Substitutions in a minibinder against a peptidase M1 C-terminal domain protein

The target was the peptidase M1 alanyl aminopeptidase C-terminal domain-containing protein from Pseudomonadota.

Target sequence: MGTPNRIHAVSGGLAANPVNTWSFGVDHFIELAAYLDEKNPILGSRLLQVLSRWYTLAEPQRSQVQQALKALQPKVKSKNVAETLNSLLSI

Starting minibinder: EEEEEEDEERKILRLLRKFAQMFRQIYRYRGDPELYRRILEKIREEAEKVDKEDELAKVIAEFFREKAEKILAKFLR

Predicted structure:
Amino acid sequence: MGTPNRIHAVSGGLAANPVNTWSFGVDHFIELAAYLDEKNPILGSRLLQVLSRWYTLAEPQRSQVQQALKALQPKVKSKNVAETLNSLLSI
Amino acid sequence: EEEEEEDEERKILRLLRKFAQMFRQIYRYRGDPELYRRILEKIREEAEKVDKEDELAKVIAEFFREKAEKILAKFLR
Repeated sequence: MGTPNRIHAVSGGLAANPVNTWSFGVDHFIELAAYLDEKNPILGSRLLQVLSRWYTLAEPQRSQVQQALKALQPKVKSKNVAETLNSLLSI
Repeated sequence: EEEEEEDEERKILRLLRKFAQMFRQIYRYRGDPELYRRILEKIREEAEKVDKEDELAKVIAEFFREKAEKILAKFLR
């Protein structure tokens, strides 16, 4: 009875998601990230980690996300969000 | 059993997509007051469903709800 928590997610299923995974509107994401950079940078950093695999997206979503992340760079003031954002863009 | 390998990233992405899709409807159907009312009600309902112990999910829901209410208030007076 004592072998819990052995089961872990494999992100292969995410790659099988529809190509419209990012159709939610990158503009809303950027607004939210800038808001959290000001109000709660730790949550802002966690939000950006949602995009940790943005480079695996098909075009045109990949370019849209890249452009949005680059547009966000000059707006970010916190160290937390800036470090996460720079990490995402170094891929 | 729910061994879904959904991590926080997928859960948050799904939440963002859900609200953004509802929000997109506001701009698509700007001439119909009844549709605006339905969209706002749906956004409020979904905001109540988020995991209240998940701070990021709460902020996302609140962010979209407030944004939608401000836009609809301008359209519906």

Every structure and effect reported here came from computational prediction, not measurement.

Round 1 tested Arg10Asn+Leu56His+Phe63Leu in the binder. Arg10 had no stable partner, Leu56 lay against target Leu43, Arg46 and Leu47, and Phe63 against target Glu31 and Leu32. The substitutions seemed to leave predicted affinity far below that of the start, and were dropped. The variant could not be placed reliably, perhaps because polar histidine suited the leucine patch poorly and Leu63 offered less surface.

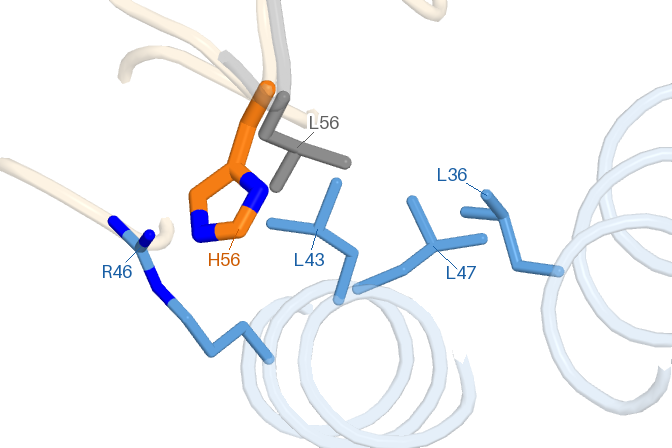
Leu56His laid onto the earlier pose near target Leu43, Arg46 and Leu47, with the old side chain gray, the new one orange and target residues blue. In every panel, a dashed line is a polar contact in that particular model; the discussion ignores those that don't recur across predictions.

Round 2 introduced Arg17Gln+Glu55Lys+Leu56Arg. Arg17 grazed target Thr21, while Glu55 and Leu56 shared target Leu43. The variant was expected to fall short of the start in binding and was discarded. Arg56 sat near target Arg46, the binder shifted, and its Ile12, Leu13 and Leu16 lost nonpolar contacts. Repulsion between the arginines may have contributed, despite new salt bridges to target Arg46.

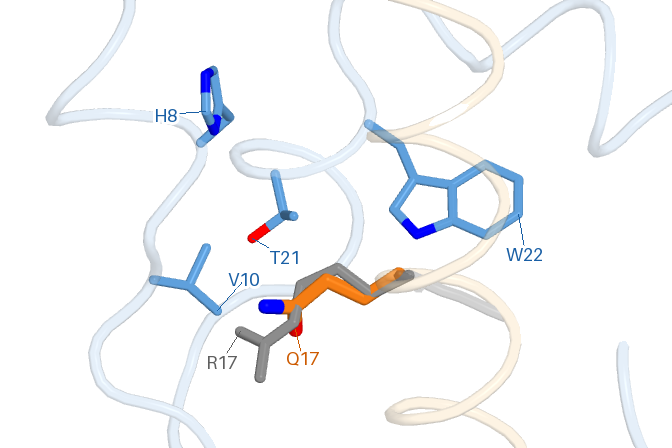
Arg17Gln near target Thr21 and Trp22, with the old binder laid onto the new pose.

Round 3 tested Arg24Glu+Leu56Met+Ala73Lys. Only Leu56 had lasting contacts, with target Leu43, Arg46 and Leu47. The complex was predicted to form more readily, and this became the best design so far. Glu24 hydrogen-bonded to target His28, which binder Ala20 now also touched. Flexible, nonpolar Met56 kept all three neighbours, and Lys73 had none. The hydrogen bond plausibly helped, although no substitution was isolated.

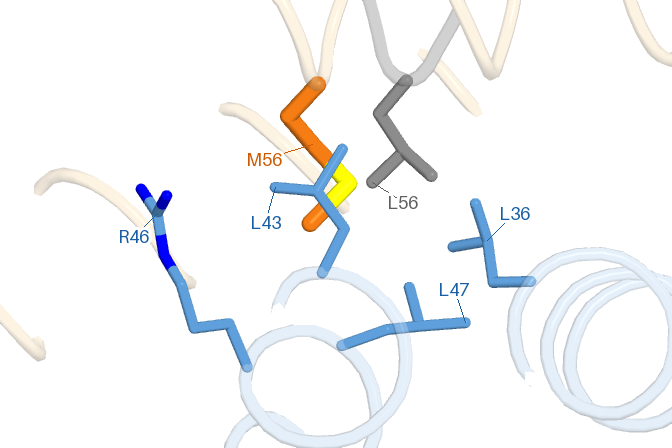
Leu56Met among target Leu36, Leu43, Arg46 and Leu47.

Round 4 applied Glu9Ala+Glu24Val+Phe63Ile to that design. Glu9 touched target Val50, Glu24 bonded to target His28, and Phe63 covered target Glu31, Leu32 and Tyr35. The modelled variant was seemingly a much weaker binder and was not kept. No dependable pose emerged, but valine could not supply the hydrogen bond, and isoleucine probably replaced the flat ring poorly.

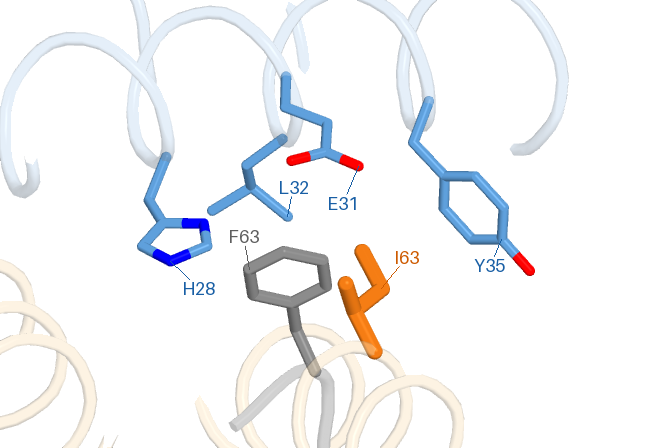
Phe63Ile beside target Glu31, Leu32 and Tyr35.

Round 5 combined Leu13Met+Leu15Val+Gln21Ser. Leu13 rested on target Trp22 and Val50, and the other two lacked regular partners. Predicted binding was about steady, so the round 3 design stayed. Met13 kept both contacts and added target Pro18, while Ser21 brushed target Ser23. One nonpolar side chain apparently stood in for another.

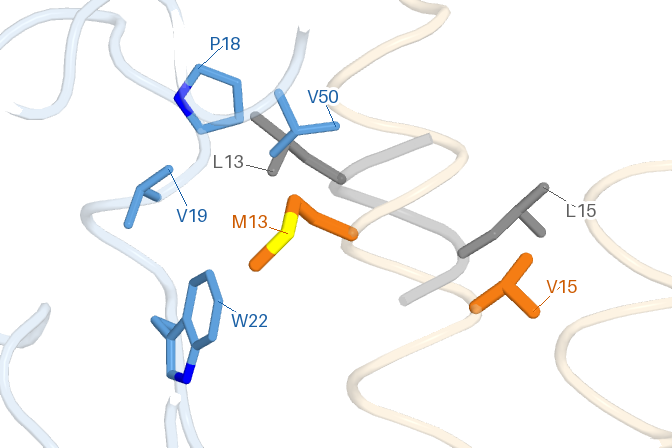
Leu13Met and Leu15Val with target Pro18, Trp22 and Val50.

Round 6 tested Glu9Tyr+Ile60Ala+Lys67Glu. Glu9 met target Val50, Ile60 grazed target Leu32, and Lys67 formed a salt bridge with target Glu31. The prediction read as a large probable loss in affinity, and the set was dropped. The pose was uncertain, but Glu67 would have faced a like charge, and the small Ala60 may have left a cavity.

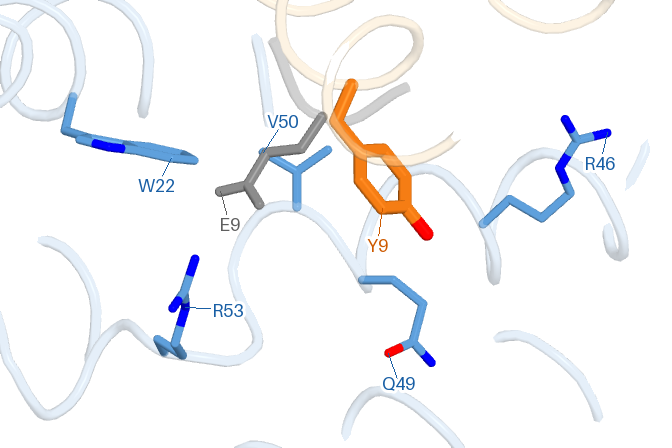
Glu9Tyr laid onto the earlier pose near target Arg46, Gln49 and Val50.

Round 7 introduced Glu8Arg+Glu24Lys+Phe63Leu. Glu8 paired with target Arg46, Glu24 with target His28, and Phe63 spanned target Glu31, Leu32 and Tyr35. These changes appeared to leave computed affinity far lower and were rejected. Arg8 placed a positive charge beside target Arg46, Lys24 traded the hydrogen bond for contact with target Phe24, and Leu63 missed target Tyr35. Any of these could have contributed.

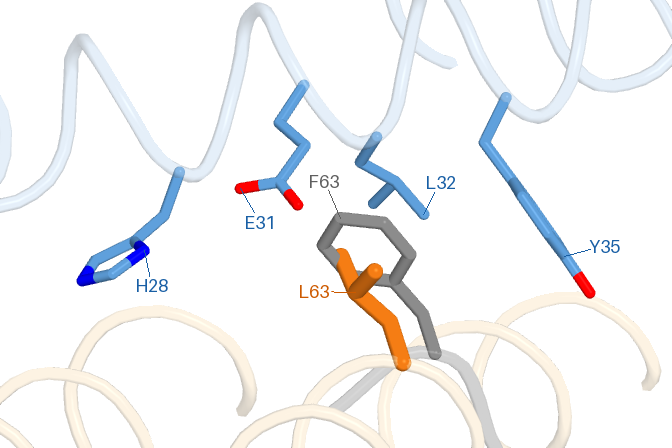
Phe63Leu with target His28, Glu31, Leu32 and Tyr35.

Round 8 tested Leu13Met+Glu24Asp+Phe64Ile. Leu13 touched target Trp22 and Val50, and both Glu24 and Phe64 engaged target His28. The variant was expected to fall far short of the best design so far in binding and was set aside. Met13 exchanged target Trp22 for Thr21, Asp24 bonded to target His8 instead, and Ile64 lost contact. Leaving target His28 without two of its partners was a likely cause.

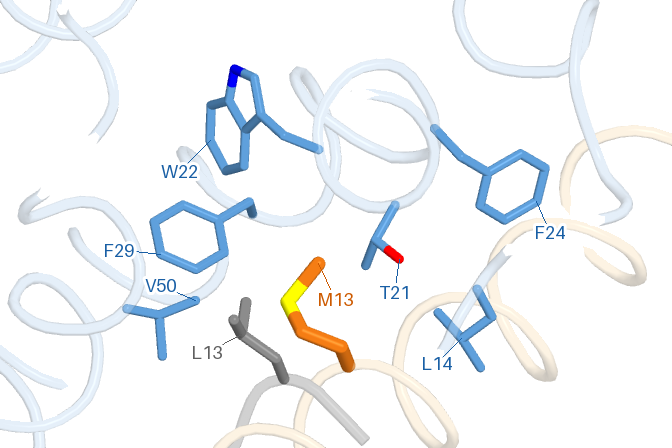
Leu13Met near target Thr21, Trp22 and Val50.

Round 9 combined Glu8Lys+Leu16Phe+Phe63Leu. Glu8 bridged to target Arg46, Leu16 lay on target Phe29, and Phe63 on the patch around target Leu32. The complex was predicted to form much less readily, and nothing was retained. Phe16 spread over target Thr21, Gly25, His28, Phe29 and Leu32, but Lys8 faced the positive target Arg46 and Leu63 kept only target Leu32. Broader contact at one position apparently did not offset these changes.

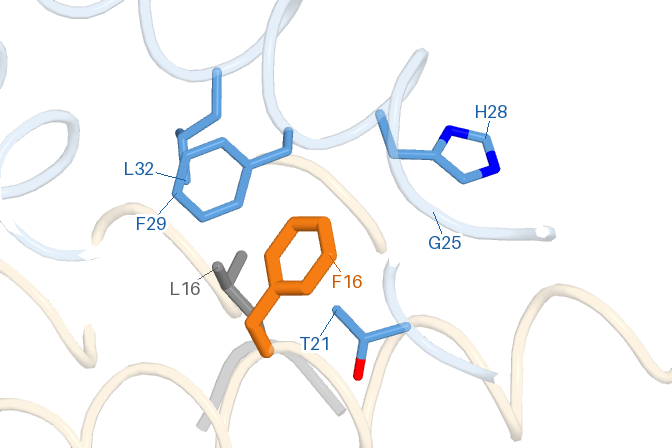
Leu16Phe among target Thr21, Gly25, His28, Phe29 and Leu32.

Round 10 tested Gln21Glu+Glu62Arg+Phe63Leu. Gln21 had no regular partner, Glu62 skimmed target Tyr35, and Phe63 covered target Glu31, Leu32 and Tyr35. The modelled variant was seemingly a weaker binder and was dropped. Glu21 reached target Phe24, Leu63 again held only target Leu32, and binder Glu55 left target Leu43. The recurring loss of coverage suggested that position 63 benefited from a ring.

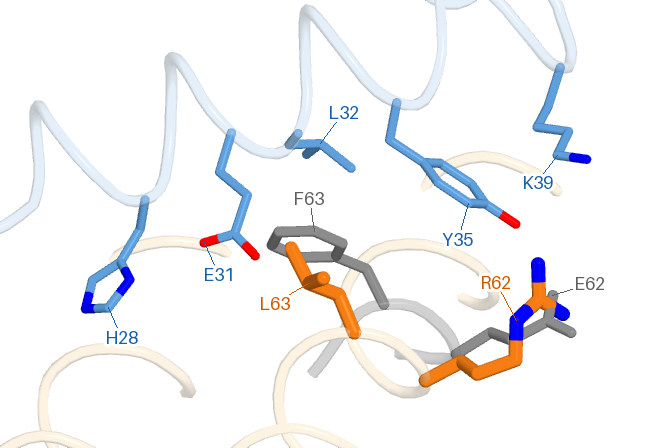
Phe63Leu and Glu62Arg with target Glu31, Leu32 and Tyr35.

Round 11 introduced Gln21Ala+Glu24Asp+Lys74Glu. Of these positions, only Glu24 engaged the target, at His28. Computed binding was essentially steady, and the round 3 design remained. Asp24 kept the hydrogen bond, and binder Lys67 added another to the same histidine. The shorter acid could thus be tolerated, which pointed toward Phe64Ile as the main liability in round 8.

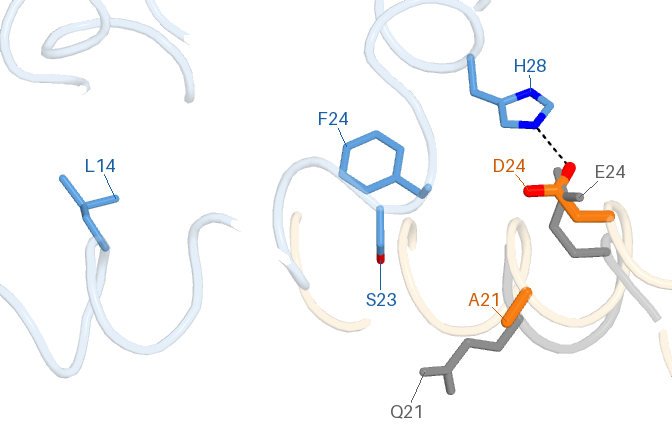
Glu24Asp and Gln21Ala near target Ser23, Phe24 and His28.

Round 12 tested Glu9Asn+Arg17Met+Phe23Ile. Glu9 touched target Val50, Arg17 hydrogen-bonded to target Thr21, and Phe23 leaned on target His28. The prediction read as a probable gain in affinity, making this the best design so far. In a shifted pose, Asn9 added a hydrogen bond to target Arg46, and Met17 lay across target Thr21, Trp22 and Gly25. These contacts may have outweighed the lighter touch of Ile23 and the lost salt bridge of binder Glu8.

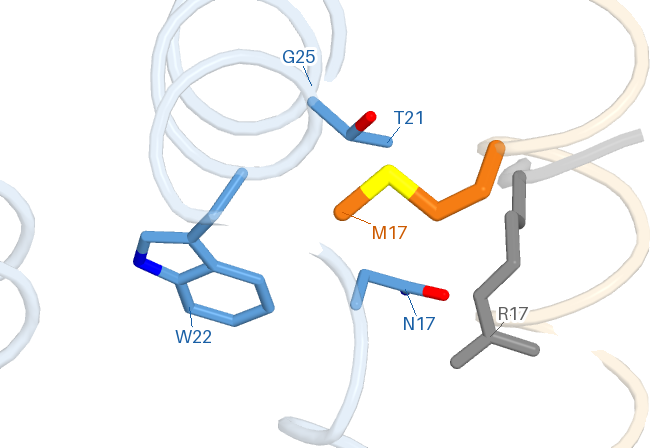
Arg17Met near target Thr21, Trp22 and Gly25, with the old binder laid onto the new pose.

Round 13 added Glu1Ser+Leu13Met+Met22Leu. Only Leu13 contacted the target, at Trp22. The substitutions seemed to leave predicted affinity higher and were carried forward. Met13 reached target Phe29 and binder Ile23 settled against target His28, while binder Met17 left target Trp22. Leu13Met had accompanied no gain in rounds 5 and 8, so any benefit from it probably depended on the new pose.

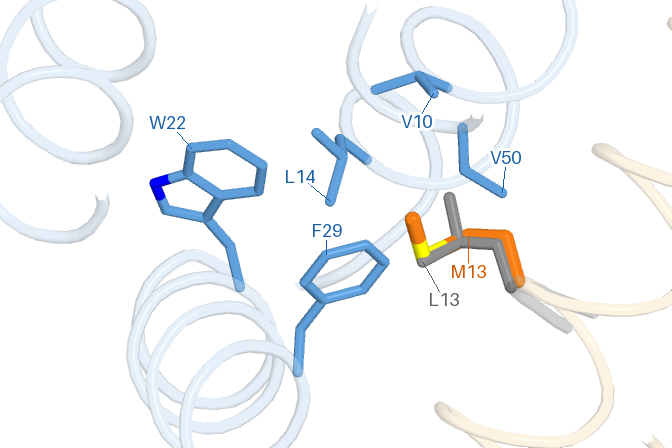
Leu13Met among target Trp22, Phe29 and Val50.

Round 14 tested Glu2Asp+Glu6Tyr+Phe64Tyr. Glu2 had no target partner, Glu6 touched target His8 and bonded to the backbone of target Ala9, and Phe64 met target His28. The variant was expected to trail the best design so far in binding by a wide margin and was discarded. Tyr6 lacked the backbone bond. Tyr64 hydrogen-bonded to target His28, which lost its bond to binder Glu24 and its contact with binder Ala20, so the added hydroxyl may have disrupted that site.

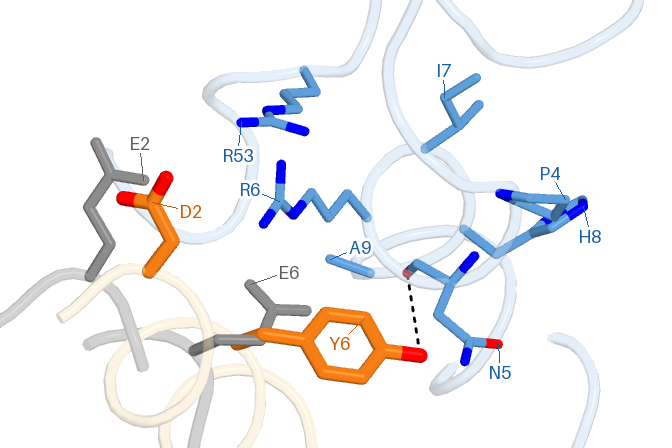
Glu6Tyr and Glu2Asp beside target Ile7, His8 and Ala9.

Round 15 combined Leu16His+Ala20Ser+Lys58Gln. Leu16 rested on target Phe29 and Ala20 on target His28, while Lys58 had no partner. The complex was predicted to form about as readily, and the round 13 design stayed. His16 touched target His28 and Phe29 and bonded to the backbone of target Gly25 and Phe29, possibly repaying the cost of burying a polar ring. The small Ser20 preserved alanine's contact.

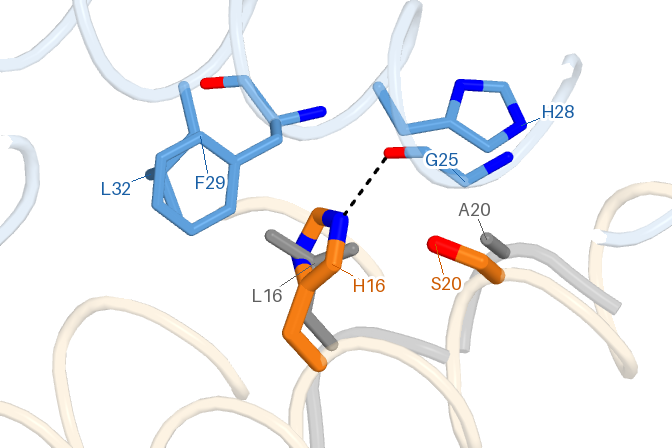
Leu16His and Ala20Ser with target Gly25, His28 and Phe29.

Round 16 tested Arg10Met+Glu24Leu+Ile60Asp. Arg10 touched target Ala9, Glu24 engaged target Phe24 and His28, and Ile60 grazed target Leu32. The calculation indicated a large probable loss in affinity, and the set was rejected. No reliable pose was available to explain it, though Leu24 could not hydrogen-bond through its side chain and Asp60 presumably put charge in nonpolar surroundings.

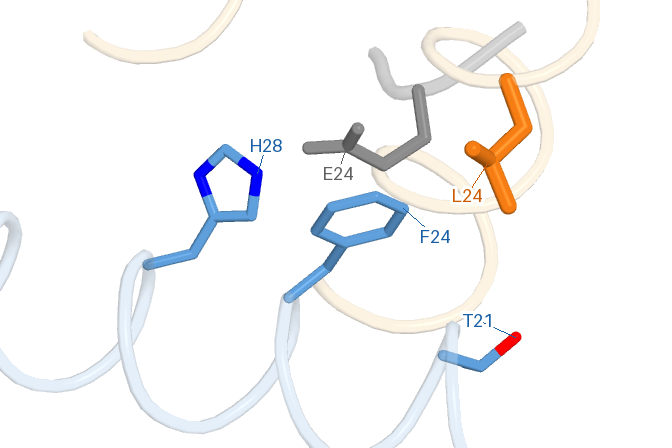
Glu24Leu laid onto the earlier pose near target Thr21, Phe24 and His28.

Round 17 introduced Glu5Lys+Leu16Ile+Glu62Arg. Glu5 and Glu62 brushed target Arg46 and Tyr35, respectively, and Leu16 lay on target Phe29. The changes appeared to leave modelled affinity far lower and were dropped. The binder took a different pose, with Ile16 on target Phe29 and Leu32 and neither new basic residue engaged. These contacts did not explain so large a loss.

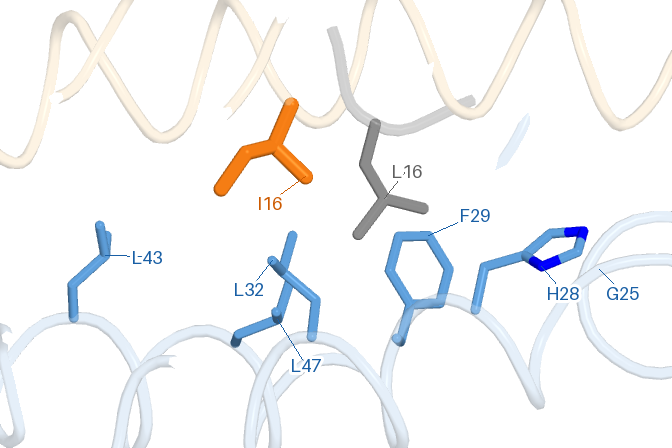
Leu16Ile near target His28, Phe29 and Leu32.

Round 18 tested Met17Gln+Gln21Met+Met56Ile. Met17 covered target Thr21 and Gly25, Gln21 skimmed target Thr21, and Met56 spanned target Leu43, Arg46 and Leu47. The variant was expected to fall short of the best design so far in binding and was not kept. The pose shifted, Gln17 retained only target Thr21, and Ile56 only target Leu47. Polar glutamine and shorter, branched isoleucine probably fitted these surfaces less well than methionine.

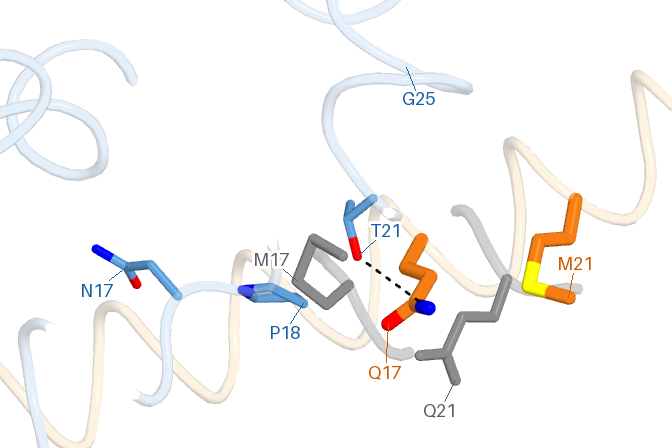
Met17Gln and Gln21Met with target Pro18, Thr21 and Gly25.

Round 19 combined Glu6Thr+Ile12Arg+Met17Asn. Glu6 engaged target His8 and Ala9, Ile12 target Val50, and Met17 target Thr21 and Gly25. The complex was predicted to form much less readily, and the variant was discarded. In a shifted pose, Thr6 and Asn17 lost contact, Arg12 only grazed target Val50, and binder Asn9 lost its bond to target Arg46. Replacing two nonpolar contact residues with polar ones likely contributed.

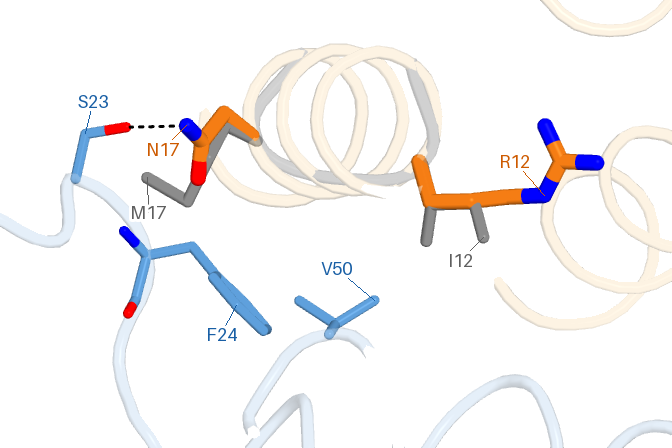
Met17Asn and Ile12Arg with target Ser23, Phe24 and Val50, the old binder laid onto the new pose.

The best design overall came from round 13 and was predicted, with a confidently modelled interface, to bind far better than the start. It carried Glu1Ser+Glu9Asn+Leu13Met+Arg17Met+Met22Leu+Phe23Ile+Arg24Glu+Leu56Met+Ala73Lys.

Final sequence: SEEEEEDENRKIMRLLMKFAQLIEQIYRYRGDPELYRRILEKIREEAEKVDKEDEMAKVIAEFFREKAEKILKKFLR

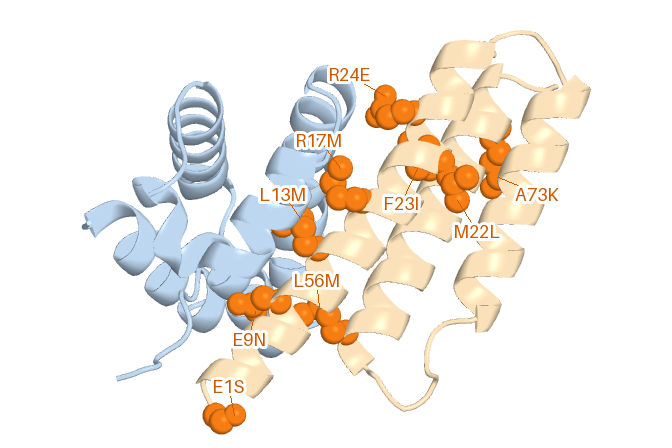
The final complex, with the target pale blue, the binder pale orange and side chains that differ from the start as orange spheres.

The predictions favored a largely nonpolar face on the binder's first and third helices, although grouped substitutions left each individual preference an inference. On the first helix, this meant Ile12 on target Val50, Met13 and Leu16 on target Phe29, and Met17 over target Thr21 and Gly25, with a hydrogen-bonding histidine tolerated at position 16. On the third, it meant flexible Met56 across target Leu43, Arg46 and Leu47, Val59 on target Leu36 and Leu43, and aromatic Phe63 over target Glu31, Leu32 and Tyr35. Target His28 was best surrounded by a small residue at binder position 20, an acid at 24, and binder Ile23 and Phe64. Polar links joined binder Glu6, Asn9 and Lys67 to the target's Ala9 backbone, Arg46 and Glu31, respectively.

The predictions disfavored sets that put positive charge at binder position 8 or 56 near target Arg46, reversed the charge of binder Lys67, or removed the acid at 24. The same held for sets that replaced binder Phe63 or Phe64, shrank or charged Ile60, or made Ile12 or Met17 polar.